Interviewer: The target is a HEPN domain-containing protein from Halobacteria: MDNSSIEDTLDAVLAEFRIGSGRPETGLEVDDPALLQLRKSCRMLETVRSLQKQNGYYTVIIEASFASIERSIQFYLRENGYIRDGEFVDHRKVYELGENAALYGTDFKEKLVQLWENNRSRTYYREGVGTEENARLMVDLAEQIHRHILQLASRSHECICSGD

The starting antibody Fv is: VH: QVQLVQSGAEVKKPGASVKVSCKASGYTFDDYIMHWVRQAPGQGLEWMGRIVPYDGYTKYAPRLQDRVTMTRDTSTSTVYMELSSLRSEDTAVYYCARIDFKPTLQNYWGQGTTVTVSS VL: DVVMTQSPLSLPVTLGQPASISCKSSQSLLNLSGNSLLNWFQQRPGQSPRRLIYEASKRDSGVPDRFSGSGSGTDFTLKISRVEAEDVGVYYCMQGVVQRVTFGQGTRLEIK

Computed backbone of the complex, before any changes:
């Protein structure tokens, strides 16, 4: 079996990611690393709202909602200097830094981490599947966190969540 | 103990620049944001901006961003605030401050540096 | 920008009597856990500011218990249960968002 087309495509993807010659996503052309996280979170929320209009997709909606929550928290952390420019932080560290930044208290942080770990343990590594109610609640949580963080940081006018 | 020690008083003419230093000790310099706050005689506190010592990233108050520059020297644990095109209205005491919002961390303020701009 | 508005701006008080200072923010200061990111500072004559209260109601280390903070969201109050001579100075509220620190105008407390 010949896999040369797959290898050619992989090479093309690697080359394009290095060069970045395509048109950037509308609304994400910003110089501010914190603002970029905010707008990526907005795009994730728009996507999950669109998917909610369709039956199914609950696991994907849940995963995108976690990504949105993380991006909203990262926005706040980068805006306030808790994550350095160019610094990589893993998922768990983001939640811990949110507590360090007084974005929430210890009990709230532990609940977020437990929620994230339980979803990973059940969804990624086990036979668990997302339900409609799980997805609905996750979207509600992600939207409330996003909106609250924007208001707290006085950045609601920079949000592109309404599909601008 | 945490200490923030600022440079001495300055007298300047309008149109000149001033550069105030703030030397930090007693903690890991790179880990904490440093703020600059000024206070004109008989007036309230005015936030000027802040710097992240680790990477030098700055945010300035919009009223001052055309005239203020904040820098740091990690090898000496010192931050600097430079204000250019001085006016008589810039006469104030200038403070550096480590303002932390986490409940377990204390706030620390430098002793203040008096800058007088006289025509 | 978050605007912080204090009242009164001048507060003459008789020794031993209570004092109350109001601070209002132009937007909510609640974090995700329901704590308000509001600080109260005291500046005695000729001194640097000193934090008294953080998270709206929590006293900083070494602050006498005659100082108390209350309120949530947008409306906050600093109270001194019995004013002492050493309490003379200017009191500032400060919003707790690190990106842009803003102060209230200050309340000058004087003994009459």
């Amino acid at each position: 079996m010949d896999n040369s087309s797959i290898e050619d495509t992989l090479d093309a993807v690697l080359a394009e990611f290095r060069i970045g010659s395509g048109r950037p996503e509308t609304g994400l052309e910003v110089d501010d690393p914190a603002l970029l996280q905010l707008r990526k979170s907005c795009r994730m929320l728009e996507t999950v709202r669109s998917l909610q209009k369709q039956n199914g997709y609950y696991t994907v909606i849940i995963e995108a909602s976690f990504a949105s929550i993380e991006r909203s928290i990262q926005f706040y952390l980068r805006e306030n200097g808790y994550i350095r420019d160019g610094e990589f932080v893993d998922h768990r560290k983001v939640y811990e830094l949110g507590e360090n930044a007084a974005l929430y208290g210890t009990d709230f942080k532990e609940k977020l981490v437990q929620l994230w770990e339980n979803n990973r343990s059940r969804t990624y590594y086990r036979e668990g599947v997302g339900t409609e109610e799980n997805a609905r609640l996750m979207v509600d949580l992600a939207e409330q966190i996003h909106r609250h963080i924007l208001q707290l940081a006085s950045r609601s006018h920079e949000c592109i969540c309404s599909g601008d | 103990q945490v200490q923030l020690v600022q440079s001495g008083a300055e007298v300047k003419k309008p149109g000149a620049s001033v550069k105030v230093s703030c030397k930090a000790s007693g903690y890991t310099f790179d880990d904490y944001i440093m703020h600059w706050v000024r206070q004109a005689p008989g007036q309230g506190l005015e936030w000027m901006g802040r710097i992240v010592p680790y990477d030098g990233y700055t945010k300035y108050a919009p009223r001052l961003q055309d005239r203020v520059t904040m820098t740091r020297d990690t090898s000496t644990s010192t931050v600097y605030m430079e204000l250019s095109s001085l006016r008589s209205e810039d006469t104030a005491v200038y403070y550096c401050a480590r303002i932390d919002f986490k409940p377990t961390l204390q706030n620390y303020w430098g002793q203040g540096t008096t800058v007088t701009v006289s025509s | 920008d978050v605007v912080m508005t204090q009242s009164p701006l001048s507060l003459p008080v008789t020794l031993g009597q209570p004092a109350s200072i109001s601070c209002k923010s132009s937007q909510s200061l609640l974090n995700l856990s329901g704590n308000s990111l509001l600080n109260w500072f005291q500046q005695r004559p000729g001194q640097s500011p000193r934090r008294l209260i953080y998270e709206a109601s929590k006293r900083d280390s070494g602050v006498p218990d005659r100082f108390s903070g209350s309120g949530s969201g947008t409306d906050f109050t600093l109270k001194i249960s019995r004013v002492e001579a050493e309490d003379v100075g200017v009191y500032y509220c400060m919003q707790g968002v690190v990106q842009r620190v803003t102060f209230g105008q200050g309340t000058r407390l004087e003994i009459k």

Where do they meet?

Designer: VH loops meet the target around E79 to D85 and at N100. VL loops cover N80, the A102 to G105 loop and helical residues including F108, H148 and L152. Binder residues carry VH or VL, target residues have no prefix, and numbering is sequential along each chain. These structures and binding effects, however plausible, are computed rather than measured.

Interviewer: VL Q27 hydrogen-bonds to Q151 and S154, VL L30 to H148, and VL S33 to G105, while VL L37 touches A102 and L152. Can I order VL Q27D+L30R+S33K+L37Y without losing binding?

Designer: No, predicted binding drops sharply. The variant has no reliable placement, so no single edit can be blamed.

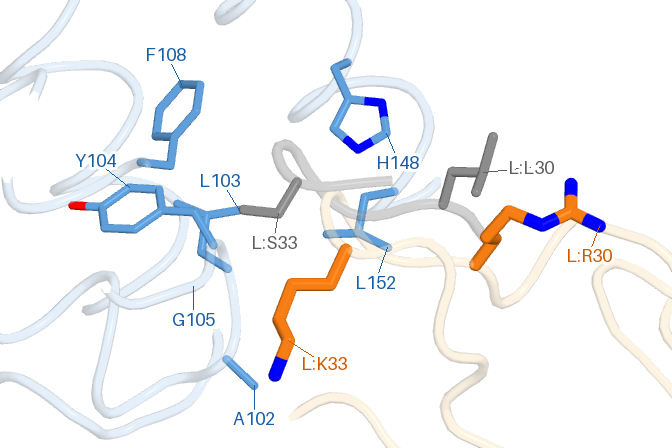
VL S33K and VL L30R near Y104, G105 and H148, with old side chains gray, new ones orange and target residues blue. Throughout, dashed lines are the polar contacts of just the one model drawn; the text counts only contacts that most of the models share.

Interviewer: VL N31 bonds to the A102 backbone and H148, and touches L103. How does VL N31T fare against the incumbent, our best design so far?

Designer: It is predicted to fare worse, with an uncertain pose. Threonine probably cannot reproduce the amide's bond to A102.

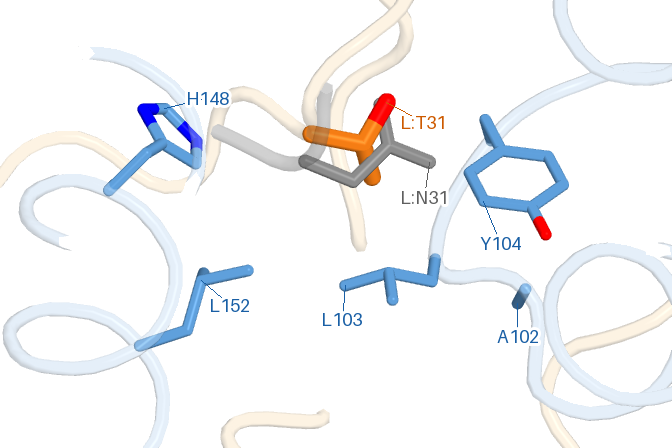
VL N31T beside A102, L103 and H148.

Interviewer: VH R50 hydrogen-bonds to the E79 backbone. Quick check on VH R50S: gain, loss, or wash?

Designer: A predicted loss. No dependable pose emerges, but serine is presumably too short to reach that backbone.

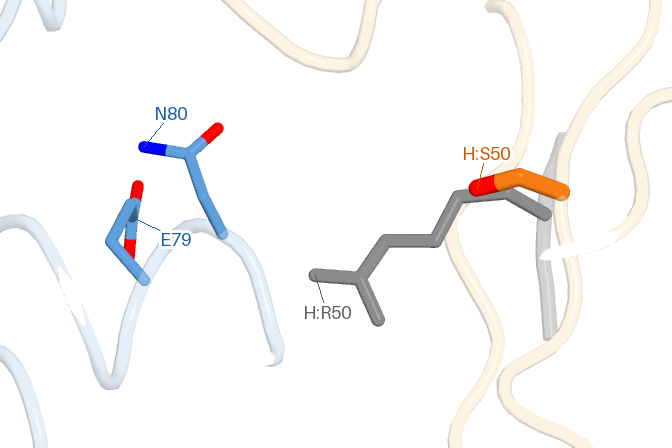
VH R50S beside E79 and N80.

Interviewer: VH Y54 rests against R84, VH D55 bonds to the D85 backbone, VL S28 grazes L152, and the VL L30 backbone bonds to H148. Is binding preserved in VH Y54H + VH D55T + VL S28D + VL L30N?

Designer: Preserved and improved, by prediction, so this becomes the incumbent. VH H54 and VH T55 both lie against R84. VL N30 keeps the backbone bond, VL D28 has no stable contact, and VL L37 loses L152. Removing a negative charge near D85 may help, though this trial cannot separate the edits.

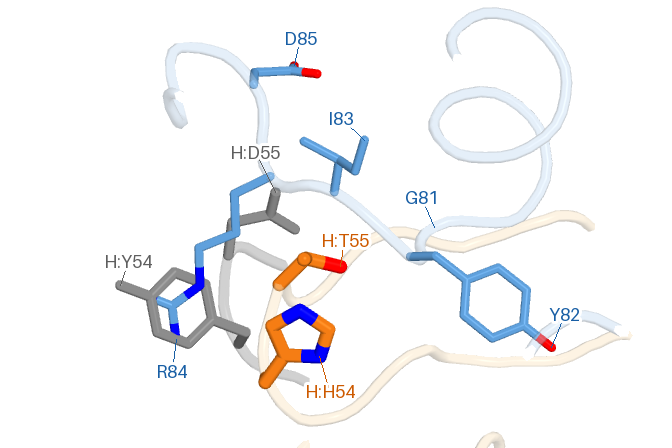
VH Y54H and VH D55T near R84 and D85.

Interviewer: VH Y57 only brushes R78, E79 and G81. Could VH Y57K give a tighter hold?

Designer: No, the modelled hold stays similar, and the incumbent remains. Lysine forms a salt bridge with D85, but VL N31 loses its bond to H148, perhaps offsetting it.

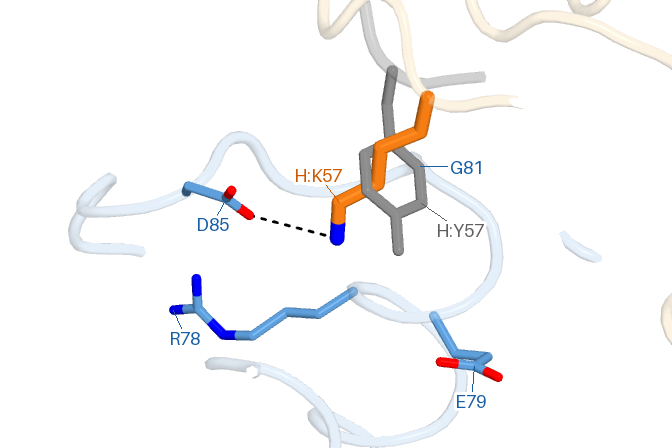
VH Y57K near E79, G81 and D85.

Interviewer: VH K102 leans on N100. What is the impact of VH K102Q?

Designer: Computed binding strength is essentially unaffected, so the edit is not kept. Glutamine still touches N100 and adds bonds to the E99 and N100 backbones, suggesting the charge is dispensable. Elsewhere, VL Q99 bonds to E79, while VH R72 nears the like-charged R84.

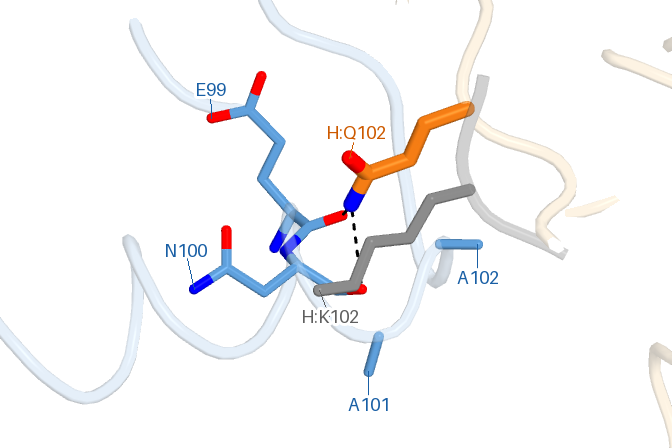
VH K102Q beside E99 and N100.

Interviewer: VH K102 touches N100, VL S33 meets Y104 and G105, VL V97 touches L152, and VL V98 meets L152 and A153. Can I safely order VH K102S + VL S33W + VL V97I + VL V98N?

Designer: No, binding is expected to fall steeply. VH S102 bonds to E99 and T106, and VL W33 lies against Y104 and F108, but VL I97 and VL N98 make little contact. The binder shifts, and VL N30 and VL N31 lose hydrogen bonds. Tryptophan's bulk may displace that loop, though any of the edits could contribute.

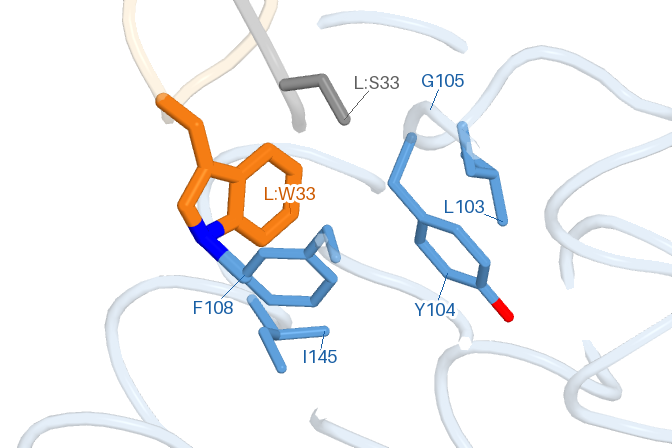
VL S33W near Y104, G105 and F108.

Interviewer: VH R50 meets E79 and N80, VH V52 touches G81, and VH T55 touches R84. VL L32 nestles among L103, Y104, F108, I145, H148 and I149. How does VH R50Y + VH V52N + VH T55Q + VL L32N fare?

Designer: Far worse in the prediction, with no trustworthy pose. Putting a polar amide in a largely hydrophobic pocket is a plausible cause, as is losing the arginine.

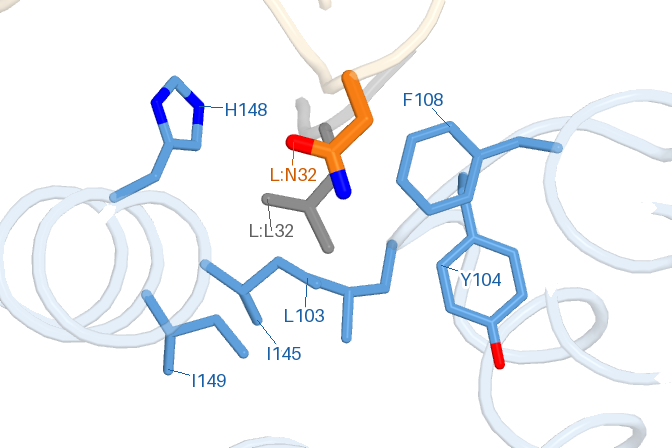
VL L32N, laid onto the earlier design's pose, among L103, F108, I145 and I149.

Interviewer: Back to VH Y57, which skims R78, E79 and G81. VH Y57H: gain, loss, or wash?

Designer: A predicted gain, and it joins the incumbent. Histidine settles against N80 and G81, while VH H54 gains a bond to E87 and VL Q99 touches N80. The smaller ring probably fits closer to this helix end.

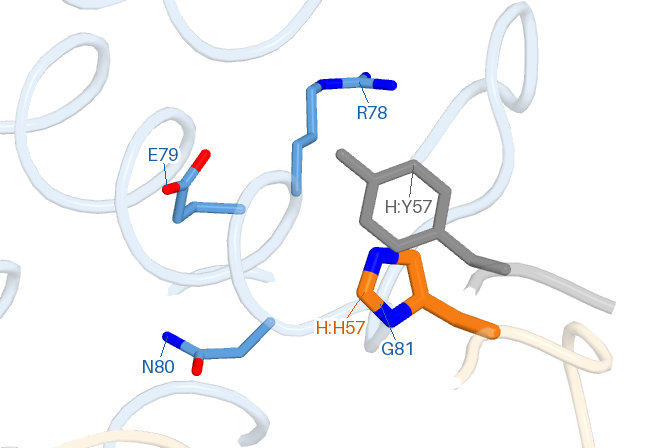
VH Y57H beside E79, N80 and G81.

Interviewer: VH T55 now meets G81 and R84, VH K102 meets E99 and N100, VL S33 meets Y104, G105 and F108, and VL L37 touches A102. Is binding preserved in VH T55D + VH K102R + VL S33Y + VL L37T?

Designer: No, predicted binding is greatly reduced, and the placement is unresolved. Crowding by tyrosine or an acid returning near D85 could be responsible, but neither is isolated.

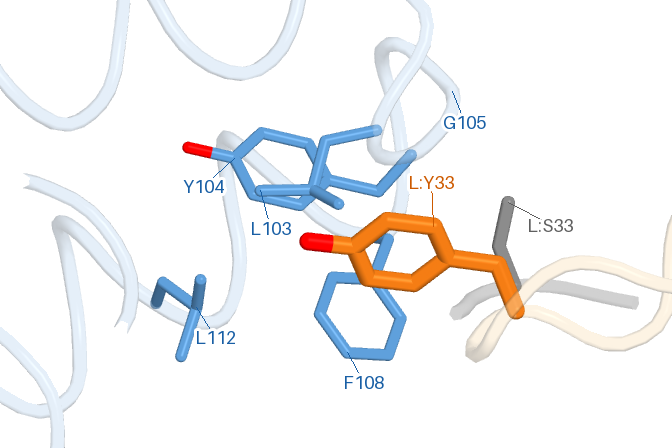
VL S33Y, laid onto the earlier design's pose, near Y104, G105 and F108.

Interviewer: VL L32 fills the pocket by F108 and I145 and pairs backbones with L103. Could VL L32F tighten the hold?

Designer: No, the modelled hold is looser. Phenylalanine keeps the pocket contacts, but VL N31 loses its bonds to A102 and H148, and VL S33 leaves Y104. The larger ring seems to fit at its neighbours' expense.

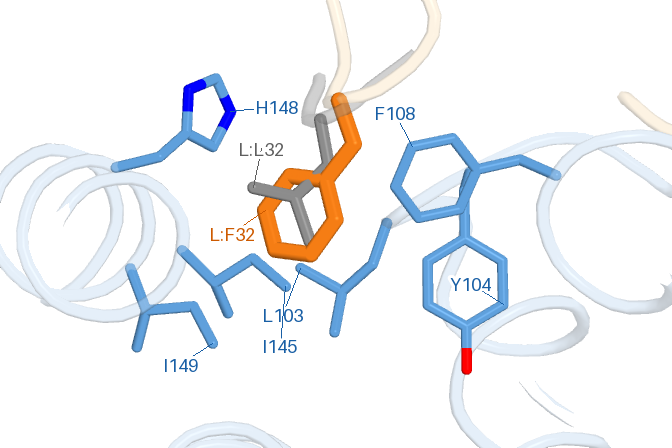
VL L32F among L103, F108, I145 and H148.

Interviewer: VH K59 hardly reaches E79. What does VH K59V do to binding strength?

Designer: Predicted strength decreases. Valine has no lasting target contact, VH H54 loses its E87 bond, and VL Q99 no longer rests against N80. Lysine's faint contact does not explain this, so the effect may be indirect.

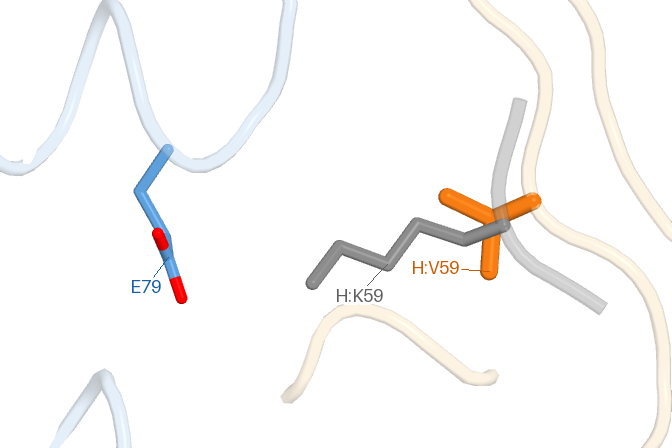
VH K59V near E79.

Interviewer: VH T55 bonds to the G81 backbone and touches R84. Can I order VH T55E without worry?

Designer: No, binding is predicted to drop. Glutamate touches R84 and bonds to the D85 backbone, but sits near that residue's negative charge. The pose moves, and VH R50 and VH H54 lose hydrogen bonds. Repulsion would also fit the poorer showing of designs with aspartate here.

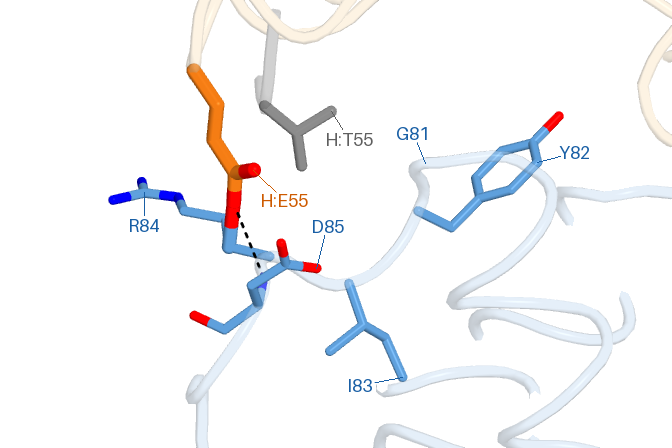
VH T55E near G81, R84 and D85.

Interviewer: VL V98 sits against L152 and A153. How does VL V98N alone compare with the incumbent?

Designer: It is predicted to fare better and is carried forward. Asparagine keeps both contacts and bonds to N80 and, through its backbone, Y76. VH H57 also gains a bond to the E79 backbone. A short amide apparently suits this partly polar edge, a benefit its companion edits probably masked earlier.

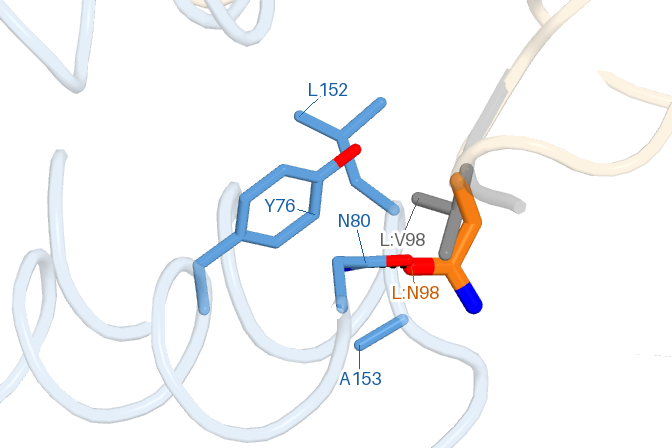
VL V98N among Y76, N80, L152 and A153.

Interviewer: VH H54 bonds to R84, VH K59 now bonds to N80, VH K102 touches N100, and VL N31 meets A102, L103 and H148. VH H54Y + VH K59E + VH K102S + VL N31V: gain, loss, or wash?

Designer: A large predicted loss. VH Y54 engages R84 and E87, and VH S102 bonds to E99, but VH E59 has no stable partner. VL V31 touches L103 and Y104 without the former hydrogen bonds, and VL L32 loses some pocket contacts. Earlier single edits suggest that replacing VH K59 and VL N31 contributes.

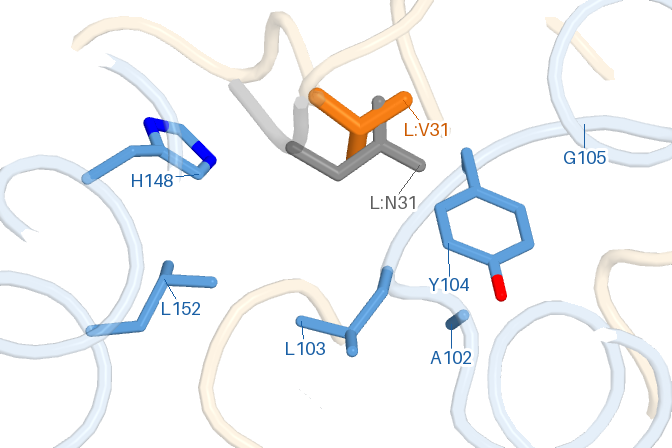
VL N31V near A102, L103, Y104 and H148.

Interviewer: VH H54 bonds to R84, VH H57 meets E79 through G81, VH K59 bonds to N80, and VL N98 to Y76 and N80. Is binding preserved in VH H54D + VH H57K + VH K59S + VL N98Q?

Designer: No, computed binding is much reduced. VH D54 forms a salt bridge with R84, but the binder shifts, VH K57 and VH S59 contribute little contact, and VL Q98 meets A153 and S154. Losing the bonds around N80 probably outweighs the new charge pair.

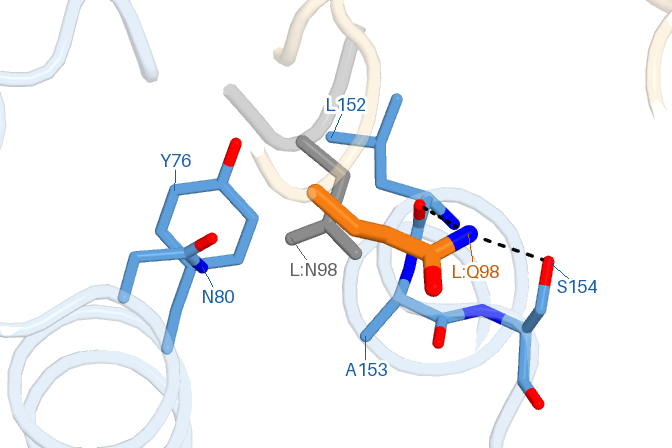
VL N98Q near N80, A153 and S154.

Interviewer: Which design ranks highest overall?

Designer: The one carrying VH Y54H+D55T+Y57H and VL S28D+L30N+V98N, predicted to bind far better than the start, with a confidently modelled interface: VH: QVQLVQSGAEVKKPGASVKVSCKASGYTFDDYIMHWVRQAPGQGLEWMGRIVPHTGHTKYAPRLQDRVTMTRDTSTSTVYMELSSLRSEDTAVYYCARIDFKPTLQNYWGQGTTVTVSS VL: DVVMTQSPLSLPVTLGQPASISCKSSQDLNNLSGNSLLNWFQQRPGQSPRRLIYEASKRDSGVPDRFSGSGSGTDFTLKISRVEAEDVGVYYCMQGVNQRVTFGQGTRLEIK

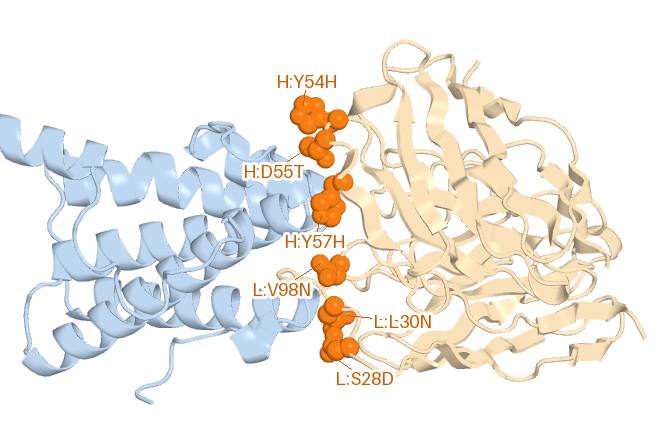
The final complex, with the target pale blue, the binder pale orange and side chains that differ from the start as orange spheres.

Interviewer: What does this target want from a binder?

Designer: The predictions favor a hydrophobic anchor flanked by compact polar residues. VL L32 fills the pocket lined by F108, I145 and I149, while VL N31 and VL S33 bond to the target's loop backbone. They also favor a polar network around N80, with long, basic VH R50 and VH K59, the small ring of VH H57, and the amides of VL N98 and VL Q99. Neutral VH T55 suits the surface by G81 and R84, and VH K102 tolerates glutamine.

They argue against an acid near D85, a bulkier anchor, and replacing VH R50, VH K59 or VL N31. A polar anchor and large replacements for VL S33 also look unfavorable, though that evidence comes only from combined edits.